Designing an antibody Fv against an ASCH domain-containing protein

The target, an ASCH domain-containing protein, has this sequence: MKYNMNLNNGPFKSIKNGTKVIELRLNDEKRKLLKVGDEIEFTNRDTNEKLLVDIINLYNYASFDELYKHFDKIEMGYTADEVADPKDMETYYSKEEQEKYGVLGIKIKVKSRR

The starting antibody Fv is: VH: QVQLQESGPGLVKPSETLSLTCTVSGFSIKFDRLHWVRQAPGKGLEWLGVINYEGITHYNTPFTSRLTISVDTSKNQFSLKLSSVTAADTAVYYCARSYNDDGYHWGQGTLVTVSS VL: EIVLTQSPDFQSVTPKEKVTITCRASQSVGMNLHWYQQKPDQSPKLLIKHAIVLQSGIPSRFSGSGSGTDFTLTINSLEAEDAATYYCQQVAGPLDTFGQGTKLEIK

Co-folded model of the target and the binder:
Amino acid sequence: MKYNMNLNNGPFKSIKNGTKVIELRLNDEKRKLLKVGDEIEFTNRDTNEKLLVDIINLYNYASFDELYKHFDKIEMGYTADEVADPKDMETYYSKEEQEKYGVLGIKIKVKSRR
Amino acid sequence: QVQLQESGPGLVKPSETLSLTCTVSGFSIKFDRLHWVRQAPGKGLEWLGVINYEGITHYNTPFTSRLTISVDTSKNQFSLKLSSVTAADTAVYYCARSYNDDGYHWGQGTLVTVSS
Amino acid sequence: EIVLTQSPDFQSVTPKEKVTITCRASQSVGMNLHWYQQKPDQSPKLLIKHAIVLQSGIPSRFSGSGSGTDFTLTINSLEAEDAATYYCQQVAGPLDTFGQGTKLEIK
Repeated sequence: MKYNMNLNNGPFKSIKNGTKVIELRLNDEKRKLLKVGDEIEFTNRDTNEKLLVDIINLYNYASFDELYKHFDKIEMGYTADEVADPKDMETYYSKEEQEKYGVLGIKIKVKSRR
Repeated sequence: QVQLQESGPGLVKPSETLSLTCTVSGFSIKFDRLHWVRQAPGKGLEWLGVINYEGITHYNTPFTSRLTISVDTSKNQFSLKLSSVTAADTAVYYCARSYNDDGYHWGQGTLVTVSS
Repeated sequence: EIVLTQSPDFQSVTPKEKVTITCRASQSVGMNLHWYQQKPDQSPKLLIKHAIVLQSGIPSRFSGSGSGTDFTLTINSLEAEDAATYYCQQVAGPLDTFGQGTKLEIK
């Protein structure tokens, strides 16, 4: 299966250059459709550029507080001089939403370079 | 929690520039897409444009010559300027924020009337 | 530009009945479609995101379906408080757009 997901320019570029390999989302009904071996086509919301990736693993956690303990900040898309804080995700996905759905780390690998 | 608040003059004269500011409180606008949307009395929602944290902008096609959106990250604020206004620009103006492809979080809206 | 066309523009409905509102996109938006409810003098309220995901605090009588170009918002047993205007929104590219709105009144 191939799924479409959209990203801000920053995260998109980090995935394209291979430094970000974990995408972070709620494990809502849309994300529960994802399976290892499926593809995601990311669209850059600012440039409309597209990037095809394989889903190579899916990691479920109860909260971003817990998820952040399991991945390096560079893998999640932070820069070296940034502090990776799960509160960053709480501003977009409330504690109530995290409790209701759980959270998902989507490990991806860029596949379509040509 | 996230709060967005629009501020600016409620009355603008025709041919002048409409100027509004949206203040985002409660946390940083670190990853946001920041939108302006308006709604003329009795009409539907009209998306005007967006600026992201990096300063990249996109404007709805009818507004490309009149609209400027800017951001001041040090104040957690973003603004709208709409030049050469007419009575047709009378509307409630909303600011909003979103993350990637998620839904909007809306401000309360502010009515701007364009009248002599 | 991606144009969203809603149907109907207006509907007067008896309480407890099922309501279906449709949104058609001029080109595929995948699942990048959201539904909002707006009551007079209020900001829009997110009901459904990503075509199918019911938002926290929204009654389970609301549901969304579809992908690509054809989308449906369903209210399975209409309550008086559901009288409002409903908008679909697409977020598939650099420019977002809204449908023209569907006003529901309760008989």

Binder residues carry H: for the heavy chain or L: for the light chain, and residues without a prefix belong to the target. Numbering runs sequentially along each chain and follows no antibody scheme. Every statement about binding rests on a prediction of the interface, with structures and outcomes computed rather than measured.

The site includes the stretch from N6 to N9, a loop bearing R45 and D46, the basic residues R25, K30 and R31, and a largely helical patch from D88 to Y93. The heavy chain covers that patch, while the light chain lies along D28 to K30. Both reach N6 and R45. Each candidate is built on the current lead, initially the starting design, and its mutations carry forward only if it ranks higher.

H:I56N, in CDR-H2, is predicted to diminish binding. The isoleucine rests against N9 and D46, whereas asparagine only grazes them. Although both neighbours are polar, nonpolar bulk apparently serves better here than an amide.

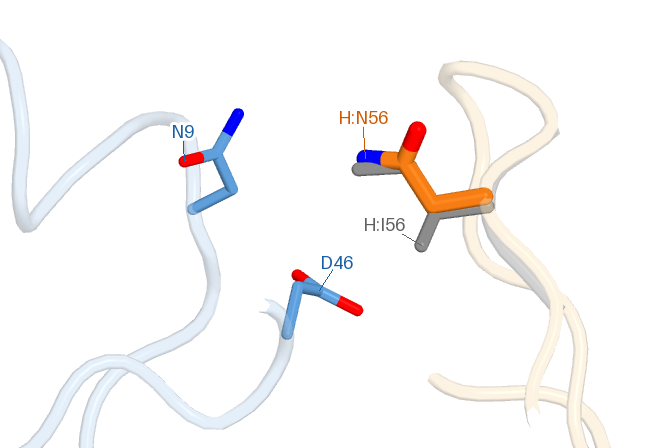
H:I56N is shown with N9 and D46, with the old side chain in gray, the new one in orange and target residues in blue. Here and below, any dashes link polar atoms that lie close in one sampled model; some don't hold up in repeat predictions, and the text doesn't count them.

The CDR-H1 mutation H:R33F ranks lower than the current lead. Phenylalanine keeps contact with N8 and R45 and adds L7, but gives up the salt bridge to D46. That bridge seems to outweigh the cost of holding an arginine near the positive R45. H:F31 also loses contact with D88 and Y92, which may contribute.

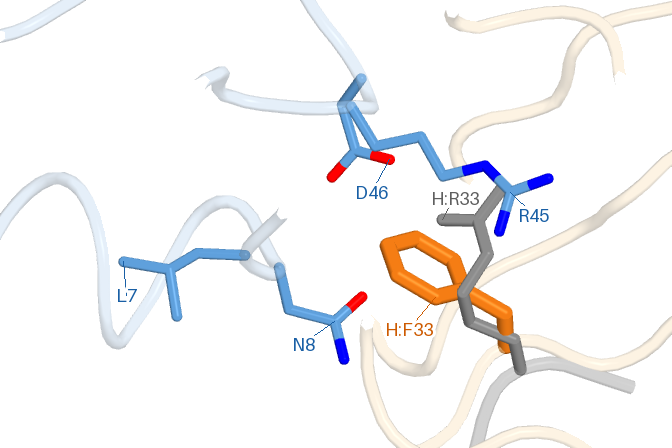
H:R33F is shown with L7, N8, R45 and D46.

In CDR-H3, H:D101I gives a large predicted loss. The aspartate forms salt bridges with R25 and R31 and a hydrogen bond to the N6 backbone. An isoleucine side chain can do neither, and probably leaves this basic patch without a partner. The mutant complex cannot be placed reliably, so its contacts are unknown.

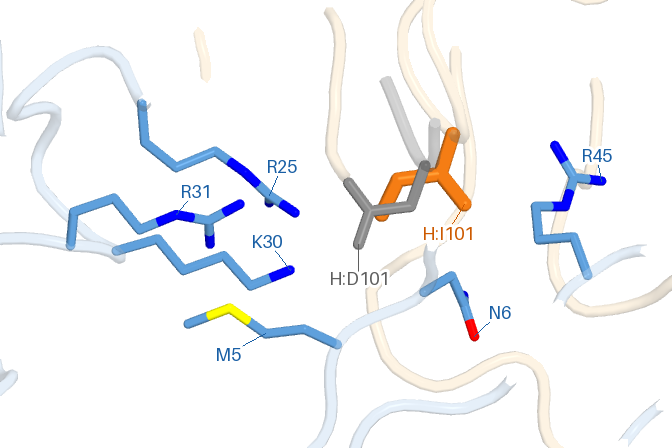
H:D101I is shown among M5, N6, R25, K30, R31 and R45.

A candidate pairing H:N52V in CDR-H2 with L:D96I in CDR-L3 ranks far lower. In the lead, H:N52 hydrogen bonds to D46 and L:D96 forms a salt bridge with R45. The mutations offer this charged loop hydrocarbon in place of polar partners, a plausible cause of the loss. No dependable binding arrangement emerges, and the two effects cannot be separated.

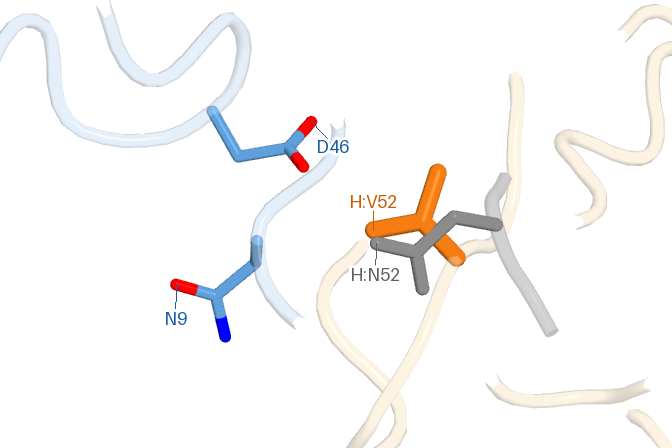
H:N52V is shown beside N9 and D46.

Together, H:N100E in CDR-H3 and L:V91S and L:P94S in CDR-L3 leave predicted binding about the same. Glutamate keeps the asparagine's contacts with L7, N8 and R45 and engages N8 more fully. However, L:S91 lacks the earlier backbone hydrogen bond to N6, and L:S94 leaves N48 and only brushes R45. H:D101 also loses its bridge to R31. Gains and losses may cancel, and none of the mutations is kept.

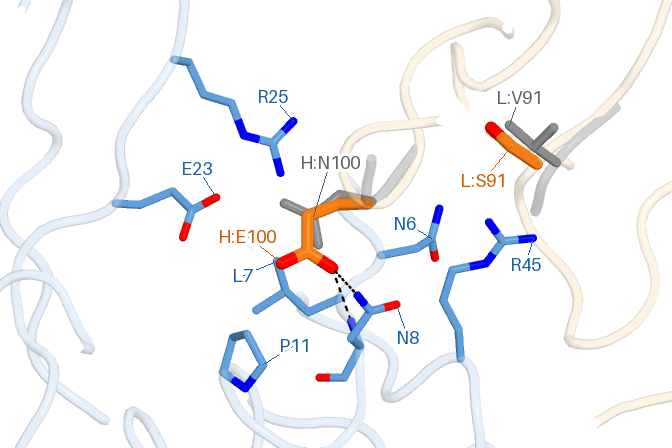
H:N100E and L:V91S are shown with N6, L7, N8, P11, E23, R25 and R45.

H:R97T, at the base of CDR-H3, is predicted to diminish binding sharply. Arginine reaches the T91 backbone with a hydrogen bond and lies against Y92, while threonine makes no lasting contact with the target. H:F31 again comes away from D88 and Y92, suggesting that the long side chain helps seat the heavy chain on this helix.

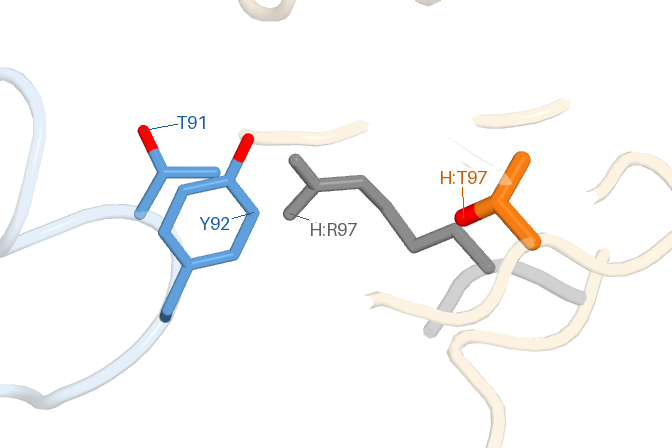
H:R97T is shown with T91 and Y92.

With H:D102Y, also in CDR-H3, the design ranks lower. Tyrosine still touches Y93, but the aspartate's hydrogen bond to it disappears, as do some contacts of H:F31 and H:I56. New salt bridges from H:E54 to K13 and from L:K49 to E97 evidently do not compensate. A small hydrogen bond acceptor seems to suit Y93 better than a bulky ring.

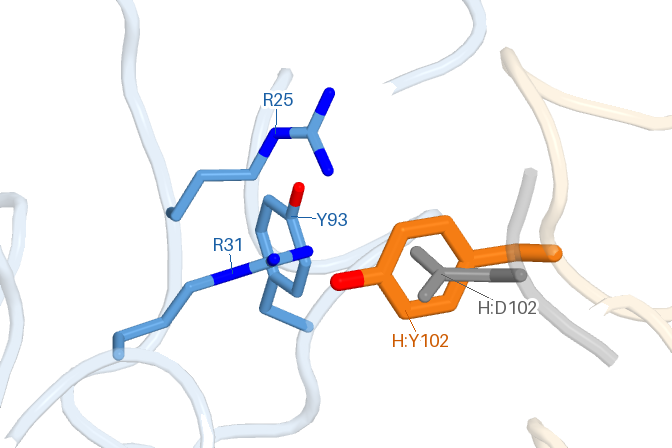
H:D102Y is shown with R25, R31 and Y93.

Combining H:N100H in CDR-H3 with L:G30S in CDR-L1 is predicted to boost binding. Histidine preserves the contact with L7 and the hydrogen bonds to N8 and R45, and its larger side chain also fits against N8, P11 and R25. Serine reaches N4, where glycine had no stable contact, and elsewhere H:F31 picks up Y78. Fuller packing is a likely explanation, though neither mutation is tested alone. This candidate becomes the current lead.

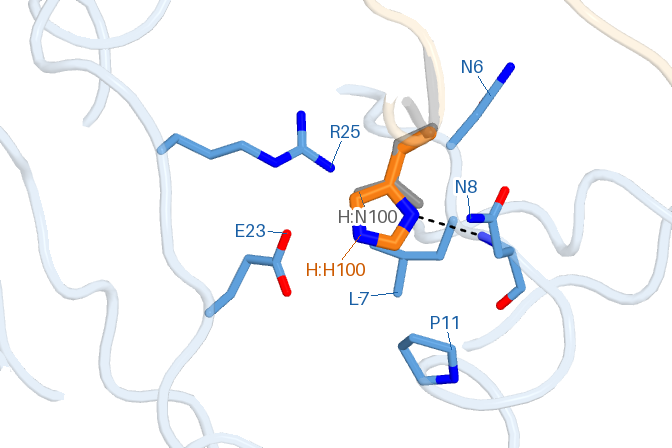
H:N100H is shown with N6, L7, N8, P11, E23 and R25.

L:N32D, in CDR-L1, ranks about level with the new lead. A hydrogen bond to N4 gives way to one with N6 and a salt bridge with K30. The charge suits its neighbour, but contacts to D88, Y78 and G10 are lost elsewhere, perhaps offsetting it. The lead keeps its asparagine.

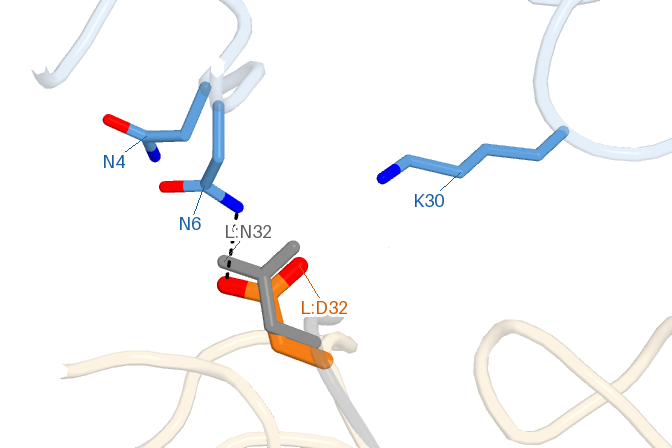
L:N32D is shown with N4, N6 and K30.

H:N52H makes essentially no difference to predicted binding and is not adopted. The hydrogen bond to D46 goes, and histidine finds no consistent partner on the target, so that bond appears dispensable. This casts suspicion on L:D96I in the earlier pair, although valine at H:52 could have a cost of its own.

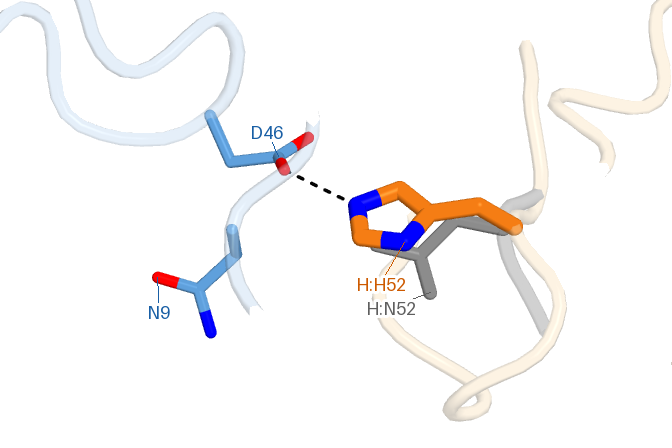
H:N52H is shown beside N9 and D46.

The CDR-L3 mutation L:P94T brings a predicted gain and joins the current lead. Proline lies against N48, while threonine settles against D46. Its small, branched side chain may fit this loop more closely. Serine, which lacks the methyl group, hardly reached the loop earlier, but it came with other mutations, so the comparison is only suggestive.

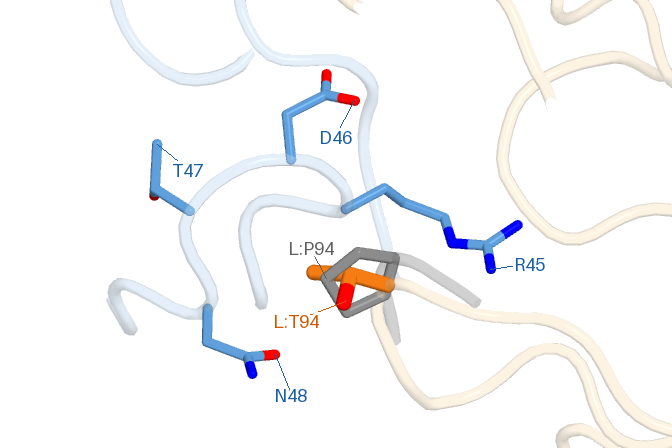
L:P94T is shown with R45, D46, T47 and N48.

Making H:F31H in CDR-H1 along with H:D101T and H:D102S produces a predicted loss. Histidine retains the backbone hydrogen bond to N8 but loses the phenylalanine's contacts with Y78, D88 and Y92. Threonine touches N6 without bridging to R25 or R31, and serine lets go of Y93. Losing aromatic packing and acidic partners could each hurt, but their shares are unknown.

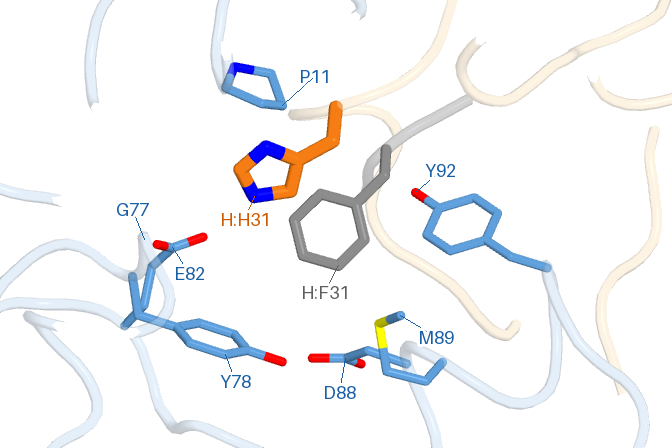
H:F31H is shown with P11, G77, Y78, E82, D88, M89 and Y92.

The candidate carrying H:S28I, H:H58N and L:N32D ranks higher and becomes the current lead. In CDR-H1, neither serine nor isoleucine at H:28 holds onto the target, but nearby H:I29 now meets D88 and T91, H:F27 leaves T91, and H:K30 bonds to the G77 backbone. In CDR-H2, H:N58 keeps only the histidine's hydrogen bond to the D46 backbone. L:D32 again trades N4 for N6 and K30. Since L:N32D alone was neutral on an earlier lead, the gain may reflect a shift in CDR-H1 or the combination as a whole.

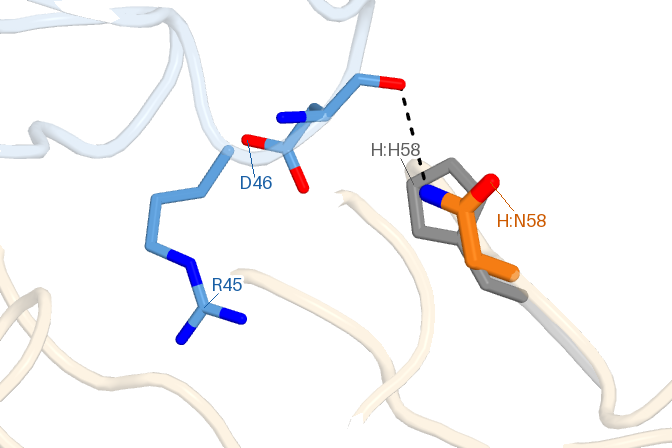
H:H58N is shown with R45 and D46.

Predicted binding holds roughly steady with L:S30D in CDR-L1 and L:V53I in CDR-L2. Aspartate loses the serine's hydrogen bond to N4 and scarcely meets that residue, and L:M31 leaves K30 and L33. Isoleucine extends the valine's contact with D28 to include E29, which may balance these losses. Neither mutation is retained.

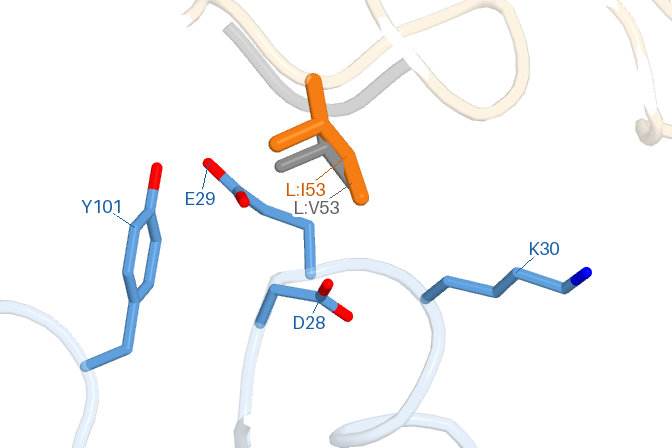
L:V53I is shown with D28, E29, K30 and Y101.

H:Y99F and H:H100Q in CDR-H3, together with L:V91A, are predicted to diminish binding. Phenylalanine keeps the tyrosine's packing but has no hydroxyl for the L24 backbone. Glutamine preserves the histidine's hydrogen bonds yet no longer fits against N8, P11 and R25. Alanine maintains the backbone bond to R45. The contacts point toward the heavy-chain mutations without proving either responsible, and the lead stands.

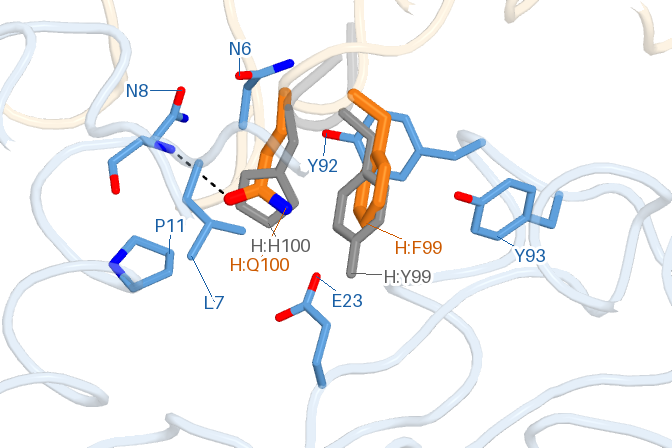
H:H100Q and H:Y99F are shown with N6, L7, N8, P11, E23, Y92 and Y93.

The best design overall carries H:S28I, H:H58N, H:N100H, L:G30S, L:N32D and L:P94T. It ranks far higher than the starting design, and its interface is predicted with confidence.

Its sequence is: VH: QVQLQESGPGLVKPSETLSLTCTVSGFIIKFDRLHWVRQAPGKGLEWLGVINYEGITNYNTPFTSRLTISVDTSKNQFSLKLSSVTAADTAVYYCARSYHDDGYHWGQGTLVTVSS VL: EIVLTQSPDFQSVTPKEKVTITCRASQSVSMDLHWYQQKPDQSPKLLIKHAIVLQSGIPSRFSGSGSGTDFTLTINSLEAEDAATYYCQQVAGTLDTFGQGTKLEIK

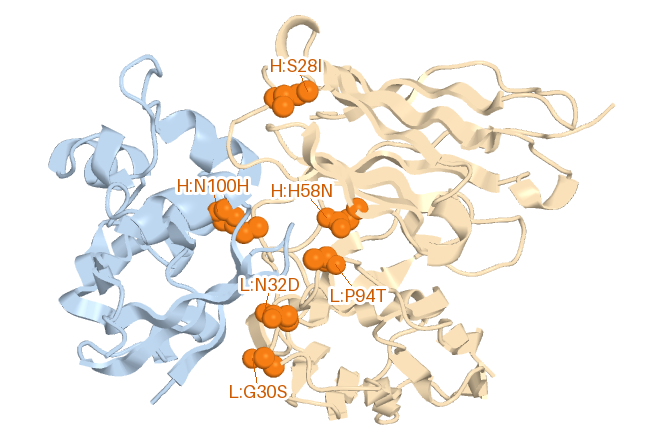
The whole final complex is shown with the target in pale blue, the binder in pale orange and side chains that differ from the start as orange spheres.

Against this target, the predictions favor complementary charges: aspartate at H:101 for R25 and R31, arginine at H:33 for D46, and probably aspartate at L:96 for R45. Along T91 to Y93, they favor a long arginine at H:97 and a small acceptor, aspartate, at H:102. Nonpolar isoleucine at H:56 and compact threonine at L:94 suit the surface around D46.

Evidence from combined mutations also supports rings in the heavy-chain loops: phenylalanine at H:31 for Y78 and Y92, tyrosine at H:99 with its hydroxyl toward L24, and histidine at H:100 against L7, N8, P11 and R25. H:I28, H:N58, L:S30 and L:D32 belong to favorable combinations, but none has a demonstrated benefit alone.

The predictions argue against replacing salt-bridging residues with hydrophobic ones, shortening H:97, or putting a bulky ring at H:102. They also show that an added salt bridge need not improve a design, so each new contact should be weighed against what the rest of the interface gives up.